Reshaping a minibinder for acetolactate synthase

The target is acetolactate synthase from Roseobacteraceae, possibly a single domain of it: MSFVAAFAFTASFAVHPVIEVPSGQPLELYEVLVDEVGAEAWVRFRFLAPDISRLGGTVSFADAEGDLAYLCAQVALPYLSEFALSADVVAVTLLDRPVEFGQSDPDATQFIDVFRVTSGSCIWEGL

The starting binder has 82 residues: MSITTTTKELTINGKRYAVRLVIIEVNGRTRAKILIRPADRPGFDRRDSTFYLLPKDDSGRWYNASDNADIDIALEVLRRLA

Computed backbone of the complex, before any changes:
Amino acid sequence: MSFVAAFAFTASFAVHPVIEVPSGQPLELYEVLVDEVGAEAWVRFRFLAPDISRLGGTVSFADAEGDLAYLCAQVALPYLSEFALSADVVAVTLLDRPVEFGQSDPDATQFIDVFRVTSGSCIWEGL
Amino acid sequence: MSITTTTKELTINGKRYAVRLVIIEVNGRTRAKILIRPADRPGFDRRDSTFYLLPKDDSGRWYNASDNADIDIALEVLRRLA
């Protein structure tokens, strides 16, 4: 159904083509949350990534590691600029299923990494 | 800023885990990044999870900055290694 309705209308979710990441896995931006963690402004980019699922998924964290940094640089930073959001930290999360932020779901697979935003760049902390 | 990395295998609840704990201190603030995966034996369970935690207050308790609230293994890693 390439007519009309499926195409242009859910602005935050269905507006753009499928995000292409280095692993080749399908991803959808599920939610963007503005948060304060300690004294820092965090913006969380939460993606649905069914292929990381423990139930038949084929994408491991090692496969997806480059995807997280890619999403910070290629999705999160442009988003912050477009919506004039200030962030000290960008969190990128892949989830194999819709999980309400802050809920406990022991069956969900989660890959998260966190990047400091400095001078228009995503800087991975911890190394 | 200081960064301390600890990599170990731990047995928690009868299962072996390969863990990496990264303690980051910036401007007097501490954070913990924790990578947890089953110890790498041949098999099908290769699912990793990563967690990000901050000190909640001066009591030694941790606040979960990650999305999923199922953090019992991550807290045990902190208890043993931090």
């Amino acid at each position: 159904m390439s007519f009309v309705a499926a195409f242009a209308f859910t602005a935050s979710f269905a507006v753009h083509p499928v995000i292409e990441v280095p692993s080749g896995q399908p991803l959808e931006l599920y939610e963007v949350l503005v948060d304060e963690v300690g004294a820092e402004a965090w913006v969380r980019f939460r993606f649905l990534a069914p292929d990381i699922s423990r139930l038949g998924g084929t994408v491991s964290f090692a496969d997806a590691e480059g995807d997280l940094a890619y999403l910070c640089a290629q999705v999160a930073l442009p988003y912050l600029s477009e919506f004039a959001l200030s962030a000290d930290v960008v969190a990128v999360t892949l989830l194999d299923r819709p999980v309400e932020f802050g809920q406990s779901d022991p069956d969900a697979t989660q890959f998260i990494d966190v990047f400091r935003v400095t001078s228009g760049s995503c800087i991975w902390e911890g190394l | 800023m200081s960064i301390t990395t600890t990599t170990k295998e731990l047995t928690i609840n009868g299962k072996r885990y390969a863990v990496r704990l990264v303690i980051i201190e910036v401007n007097g603030r501490t954070r913990a990044k924790i990578l947890i995966r089953p110890a790498d034996r041949p098999g099908f369970d290769r699912r990793d999870s990563t967690f990000y935690l901050l000190p909640k207050d001066d009591s030694g308790r941790w606040y979960n900055a990650s999305d999923n609230a199922d953090i019992d293994i991550a807290l045990e890693v902190l208890r043993r290694l931090a």

All structures and binding effects here are computed, and none has been measured.

Does the binder lose affinity when its Ser66 changes to Asn and Asp70 to Phe? Prediction: yes, it loses affinity. Both are loop positions, and the second substitution trades a charge for an aromatic ring. Neither this variant nor the starting design can be placed reliably on the target, so the comparison is uncertain and no contacts explain it. The starting design remains the running best.

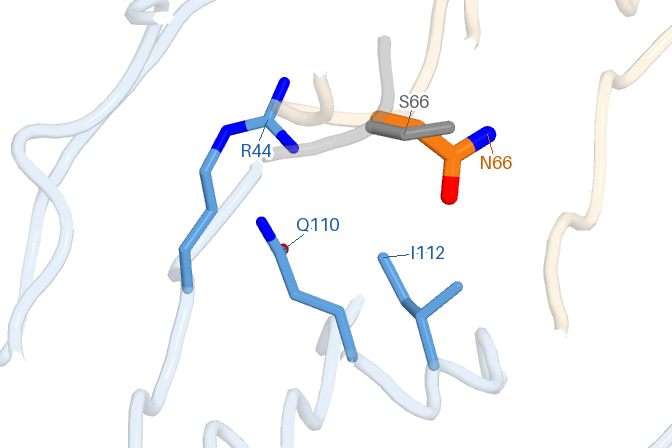
Binder Ser66 to Asn with target Arg44, Gln110 and Ile112, using the close-up colours of gray for the old side chain, orange for the new and blue for the target. Dashes in these pictures mark polar contacts in a single prediction; the discussion ignores those that don't recur across predictions.

Do Thr5 to Gln and Ala65 to Gln weaken or strengthen the association? Prediction: they weaken it. Longer polar side chains enter the binder's first strand and a loop, but the binding position stays unresolved and the cause unknown. Both are dropped.

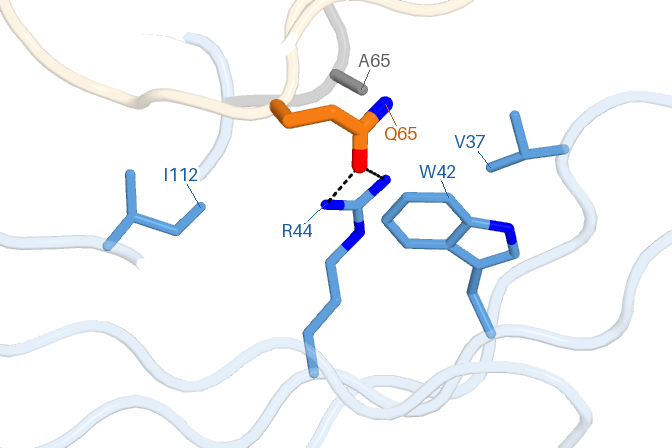
Binder Ala65 to Gln with target Val37, Trp42, Arg44 and Ile112.

Do Arg31 to Phe, Phe51 to Met and Tyr52 to Trp disrupt the association? Prediction: yes, they disrupt it. These substitutions put large, mostly nonpolar side chains on the binder's third and fourth strands. There is still no dependable model of the complex to interpret, and the starting design stands.

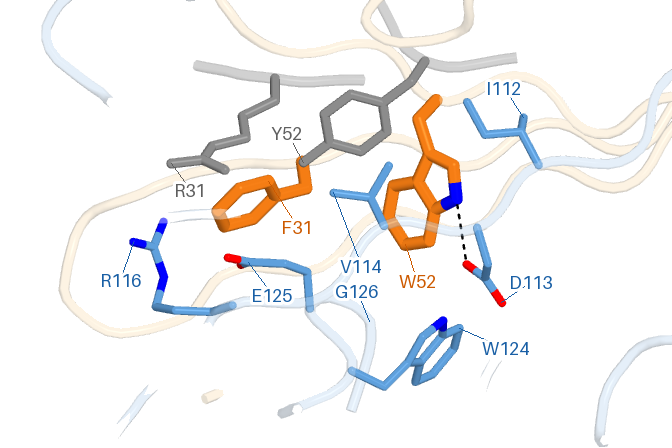
Binder Arg31 to Phe and Tyr52 to Trp with target Ile112, Val114, Arg116 and Trp124.

How does binding shift, if at all, with Arg29 to Met, Thr50 to Val and Asn68 to His? Prediction: it shifts downward. The binder's third strand loses a charge, its fourth loses a hydroxyl and a loop gains a ring. Where it sits remains uncertain, and the round is set aside.

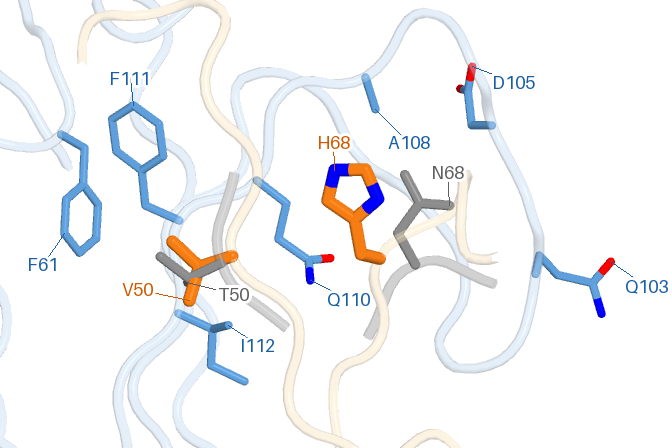
Binder Thr50 to Val and Asn68 to His with target Phe61, Gln103, Gln110 and Phe111.

What consequence do Leu35 to Ser, Thr50 to Ala and Leu54 to Val have? Prediction: binding becomes weaker. All three shrink side chains on the binder's third and fourth strands. With no trustworthy contacts to compare, the reason is open, and none is kept.

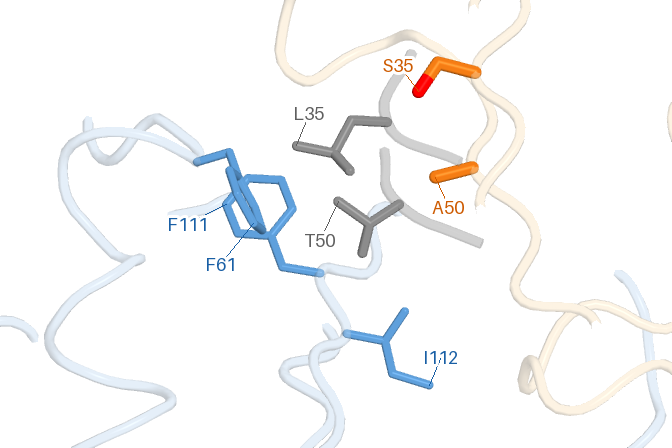
Binder Thr50 to Ala and Leu35 to Ser with target Phe61, Phe111 and Ile112.

Would you expect Asp48 to Asn and Asp67 to Tyr to loosen the binder's hold? Prediction: yes, it loosens. Two binder loops each lose a negative charge. This comparison too is between designs without a settled position on the target, and the starting design stays ahead.

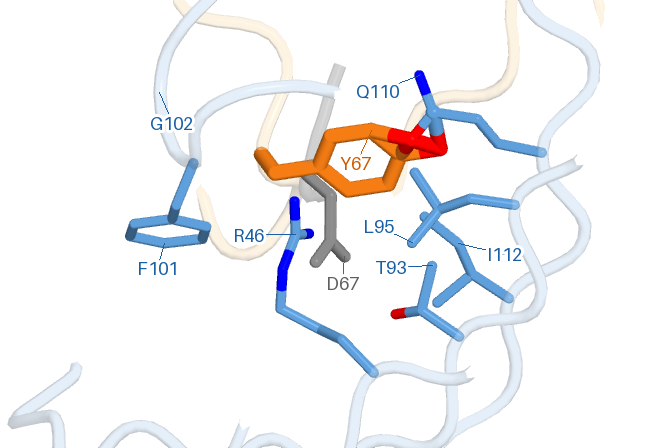
Binder Asp67 to Tyr with target Arg46, Thr93, Phe101 and Gln110.

Does the binder lose affinity with Arg31 to Met, Arg46 to Gln and Phe51 to Val? Prediction: no, it gains affinity. A well-defined complex now appears. On the binder's third strand, Met31 rests against the target's Trp42, Val114 and Leu127, while Val51 on the fourth meets the target's Ile112. The binder's Gln46, in a loop, has no consistent partner at this stage.

A flexible methionine and a compact valine plausibly suit this greasy surface, and shedding two arginines may help beside a target face with several of its own. The substitutions arrive together, so none can take the credit alone. All three enter the running best.

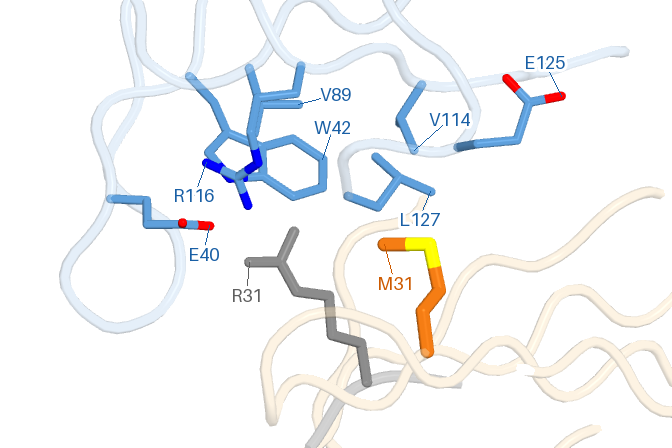
Binder Arg31 to Met with target Trp42, Val114, Arg116 and Leu127.

Do Ala65 to Leu and Asp67 to Leu weaken or strengthen the association? Prediction: they weaken it greatly. In the running best, this binder loop is richly connected. Its Ala65 nestles against the target's Val37 and Trp42 and makes a backbone hydrogen bond to the target's Arg44. Its Asp67 forms salt bridges with the target's Arg44 and Arg46, hydrogen bonds to Thr93, lies against Phe101 and Gln110, and pairs backbone to backbone with Gly102.

With the leucines, the complex is no longer well defined. Leucine cannot replace an acid's attraction to two arginines, and it may be too bulky for the alanine's place. The earlier rounds with Gln65 and Tyr67 fit that reading, though neither position is tested alone. The pair is discarded.

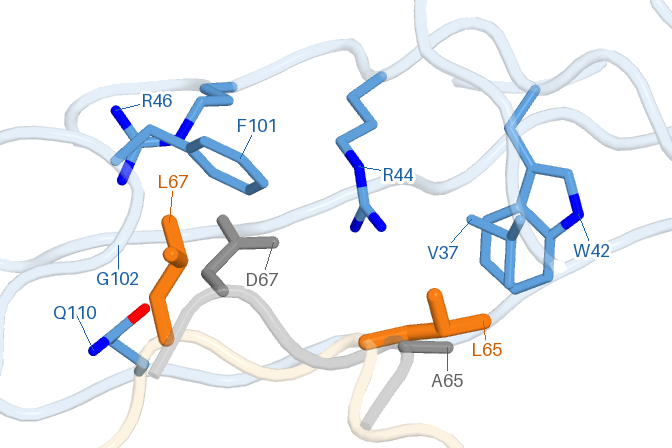
Binder Asp67 to Leu and Ala65 to Leu, laid onto the earlier design's pose, with target Val37, Trp42, Arg44 and Arg46.

Do Tyr63 to Leu and Ala69 to Gly disrupt the association? Prediction: no, they promote it strongly. On the binder's fifth strand, Tyr63 touches the target's Val37 and Gly38, whereas Leu63 keeps only Val37. In the following loop, the binder's Ala69 leans on the target's Gly102, and Gly69 makes a hydrogen bond between the two backbones instead. Glycine's flexibility may let the chains meet more closely, though the leucine could contribute too.

Elsewhere, the binder's Arg29 trades a salt bridge with the target's Glu40 for contact with Arg116. The binder's Asp45 reaches the target's Ser60, and its Arg41 nears the like-charged target Arg54. Despite those mixed changes, this is the new running best.

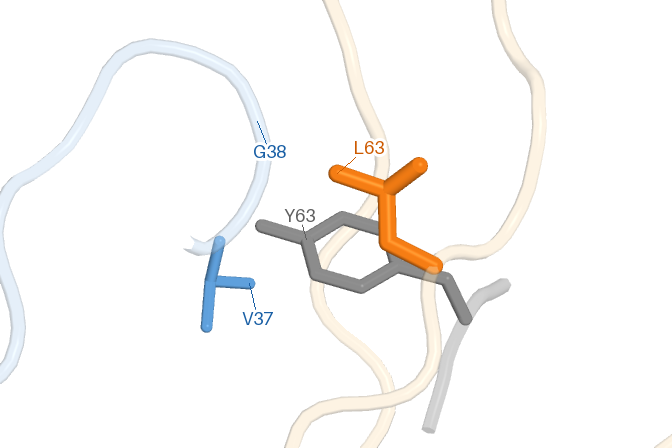
Binder Tyr63 to Leu with target Val37 and Gly38.

How does binding shift with Ile24 to Ser, Asp45 to Gln and Asn68 to Gln? Prediction: it shifts sharply downward. Beforehand, Ile24 on the binder's second strand lies against the target's Gly126. The binder's Asp45 touches the target's Ser60 and Phe61 and hydrogen bonds to the backbone of Phe61 and Ala62, while its Asn68 only grazes the target's Gly102 to Ser104 loop. Afterward, no reliable complex remains. Lost nonpolar surface or disturbed hydrogen bonds could be responsible, and all three are dropped.

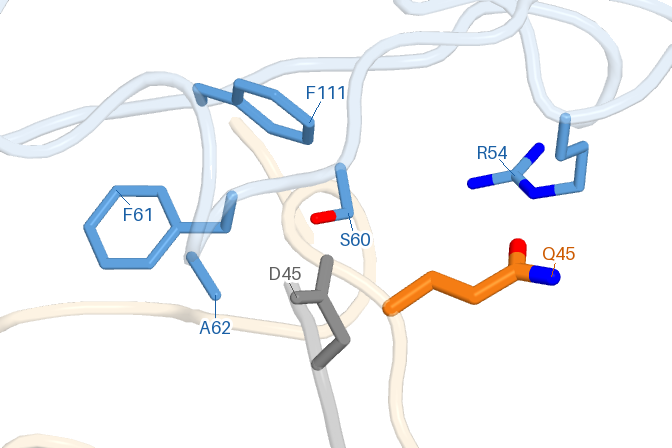
Binder Asp45 to Gln, laid onto the earlier design's pose, with target Ser60, Phe61 and Ala62.

What consequence do Lys33 to Arg and Ser66 to Lys have? Prediction: binding becomes much weaker. Lys33, on the binder's third strand, only brushes the target's Asp113, and the loop residue Ser66 only brushes the target's Arg44 and Phe101. Such light contacts do not explain why the variant loses its defined position. One possibility is that the new lysine is repelled by the target's Arg44. The running best stands.

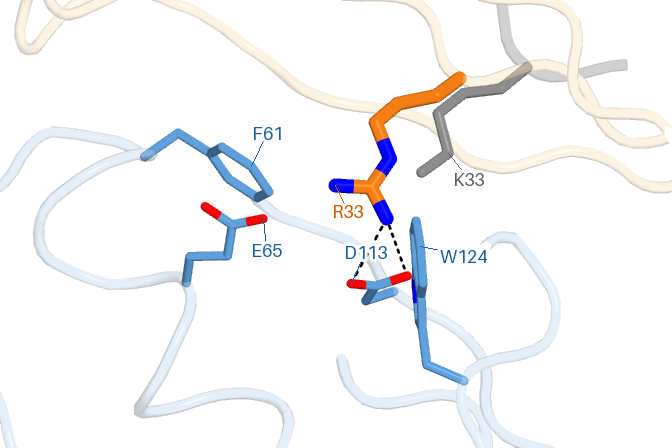
Binder Lys33 to Arg with target Phe61, Glu65, Asp113 and Trp124.

Would you expect Ile3 to Leu and Leu53 to Phe to loosen the hold? Prediction: yes, it loosens. On the binder's first strand, Leu3 reaches the target's Gly126 where Ile3 has no steady partner. On the fourth, Phe53 extends the leucine's contact with the target's Ile112 to Val114 and Leu127. The binder's Asp67 also picks up a salt bridge to the target's Arg44, a link that varies between models.

However, the binder's Ile24 leaves the target's Gly126, its Asp45 leaves Ser60, and its Arg41 moves away from Arg54. The new side chains may displace their neighbours, but the contacts give no clear verdict. Neither is kept.

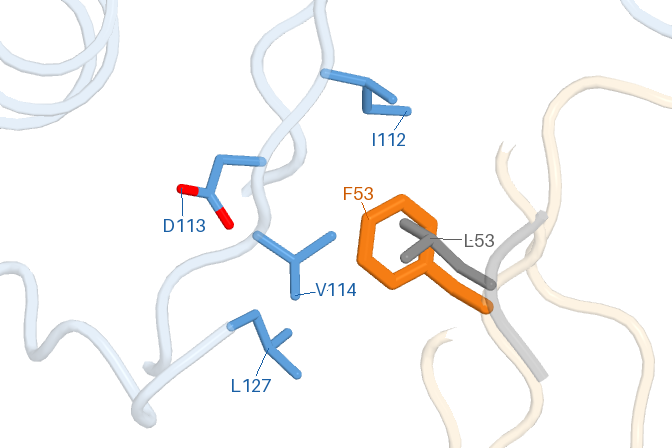
Binder Leu53 to Phe with target Ile112, Val114 and Leu127.

Does the binder lose affinity with Gln46 to Ala and Arg47 to Ser? Prediction: yes, by a wide margin. In the running best, the binder's Gln46 now lies against the target's Phe61 and Phe111 and hydrogen bonds to the backbone of Ile112. Its loop neighbour Arg47 rests on the target's Arg54, Thr109 and Phe111, with hydrogen bonds to Arg54 and the Gly57 backbone.

Ala46 holds no steady contact, and Ser47 merely skims the surface. The binder moves, its Asp67 meeting the target's Thr93 while its Arg29, Met31 and Asp45 each lose a partner. The short side chains probably cannot anchor this loop, and both are dropped.

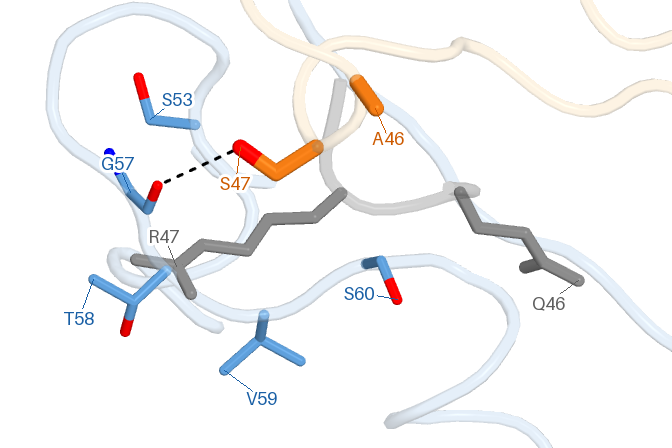
Binder Arg47 to Ser and Gln46 to Ala, the old binder laid onto the new pose, with target Ser53, Gly57, Val59 and Ser60.

Do Arg47 to Gln and Pro55 to Val weaken or strengthen the association? Prediction: they strengthen it. The binder's Gln47 gives up the target's Thr109 and Gly57 but keeps Arg54 and Phe111, and adds a hydrogen bond to the backbone of the target's Ile52. Glutamine may offer enough reach without placing a positive charge beside that arginine. Val55, on the binder's fourth strand, touches the target's Val37 as proline does, and is generally better suited to a strand.

The binder's Met1 and Val26 also gain the target's Glu125, and its Lys33 bonds to the Gly126 backbone. Its Met31 loses the target's Trp42, and its Asp45 loses links to Ser60 and Phe61. Both substitutions join the running best.

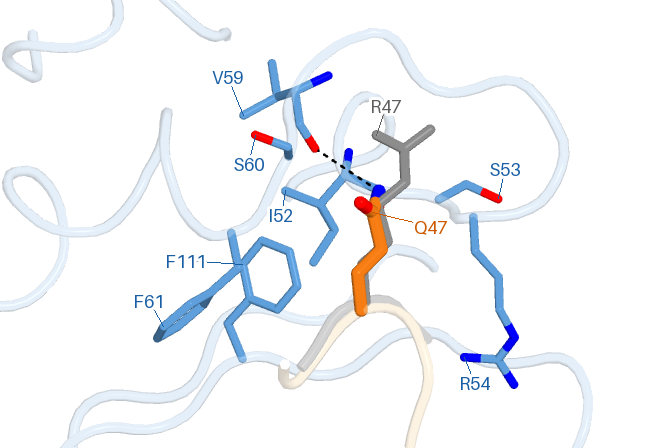
Binder Arg47 to Gln with target Ile52, Arg54, Val59 and Phe111.

Do Ile24 to Leu and Asn68 to Arg disrupt the association? Prediction: yes, severely. The binder's Leu24 touches the target's Glu125 and Leu127, where isoleucine touches Gly126 and Leu127. Its Arg68 grazes the same target loop as asparagine. The binder's Val22, Arg29 and Met31 find new partners, but its Met1 and Val26 leave the target's Glu125 and its Arg29 leaves Arg116. These exchanges do not account for so large a drop, and the variant is set aside.

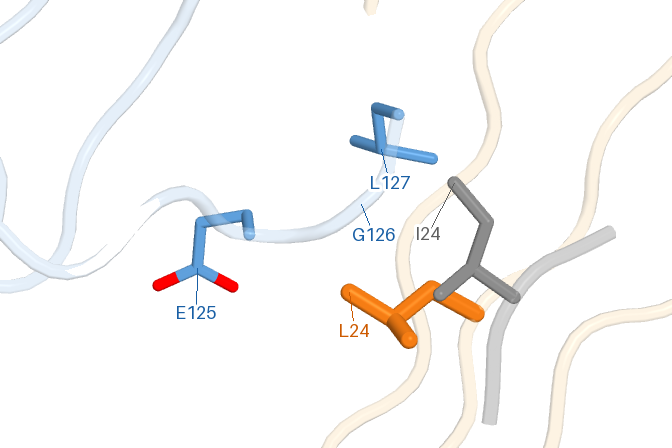
Binder Ile24 to Leu with target Glu125, Gly126 and Leu127.

How does binding shift with Ile24 to Leu and Thr50 to Asp? Prediction: it shifts downward. Asp50, on the binder's fourth strand, just reaches the target's Arg54, where threonine has no steady contact. The binder's Leu24 repeats its move from the target's Gly126 to Glu125, and the binder's Met1 and Val26 again lose Glu125. The binder's Lys33 switches its hydrogen bond from the target's Gly126 to Ile112. The recurring pattern suggests that leucine unsettles the fit around the target's tail, although it is never tested alone. The running best is unchanged.

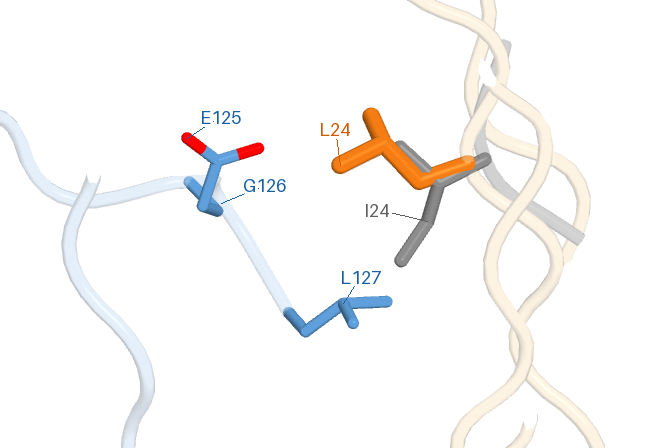
Binder Ile24 to Leu with target Glu125, Gly126 and Leu127.

What consequence do Asp48 to Ser and Tyr52 to Phe have? Prediction: binding becomes stronger. The binder's Ser48, in a loop, lightly touches the target's Arg54, whereas Asp48 has no consistent partner. Neither ring at position 52, on the binder's fourth strand, engages the target steadily. The contacts therefore leave the gain unexplained, and both substitutions are kept.

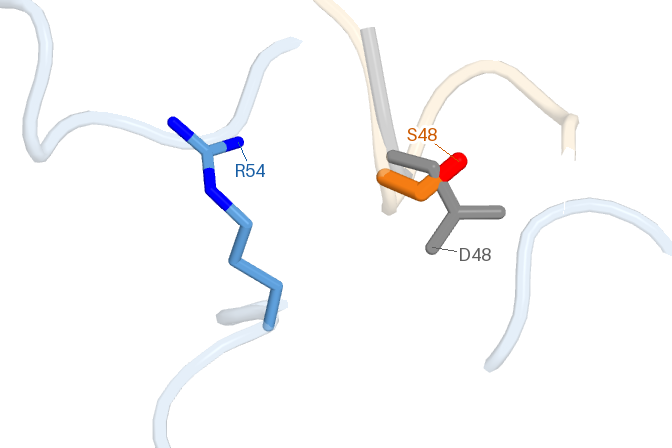
Binder Asp48 to Ser with target Arg54.

This design is the best overall, with a confidently modelled interface and far stronger predicted binding than the start. It carries Met31, Gln46, Gln47, Ser48, Val51, Phe52, Val55, Leu63 and Gly69: MSITTTTKELTINGKRYAVRLVIIEVNGRTMAKILIRPADRPGFDQQSSTVFLLVKDDSGRWLNASDNGDIDIALEVLRRLA

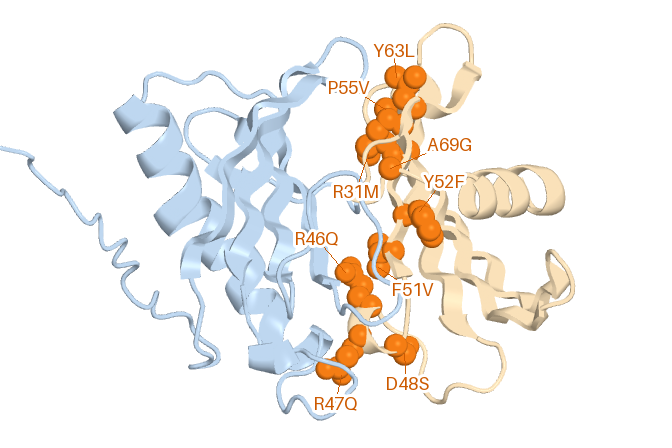
The whole final complex, with the target pale blue, the binder pale orange and side chains that differ from the start as orange spheres.

So what does this target want? The predictions favor medium-sized nonpolar side chains along the binder's strands: Ile24, Met31, Val51 and Leu53 over the target's Ile112 and Leu127, and Val55 and Leu63 against its Val37. At the target's tail, the binder's Met1 and Val26 touch Glu125, its Arg29 forms a salt bridge with that residue, and its Lys33 bonds to the Gly126 backbone.

In the loops, they favor glutamines at binder positions 46 and 47, long enough to lie against the target's Phe111 and hydrogen bond to its backbone nearby. They also favor a small Ala65 beside the target's Val37 and Trp42, an acidic Asp67 facing its Arg44 and Arg46, and Gly69 meeting the backbone of its Gly102.

The predictions argue against shortening binder residues 46 and 47, enlarging 65, removing the acid at 67, adding positive charge at 66 or 68, replacing Ile24 or putting a ring at 53. Every round changes several residues at once, so each of these preferences is an inference from combinations.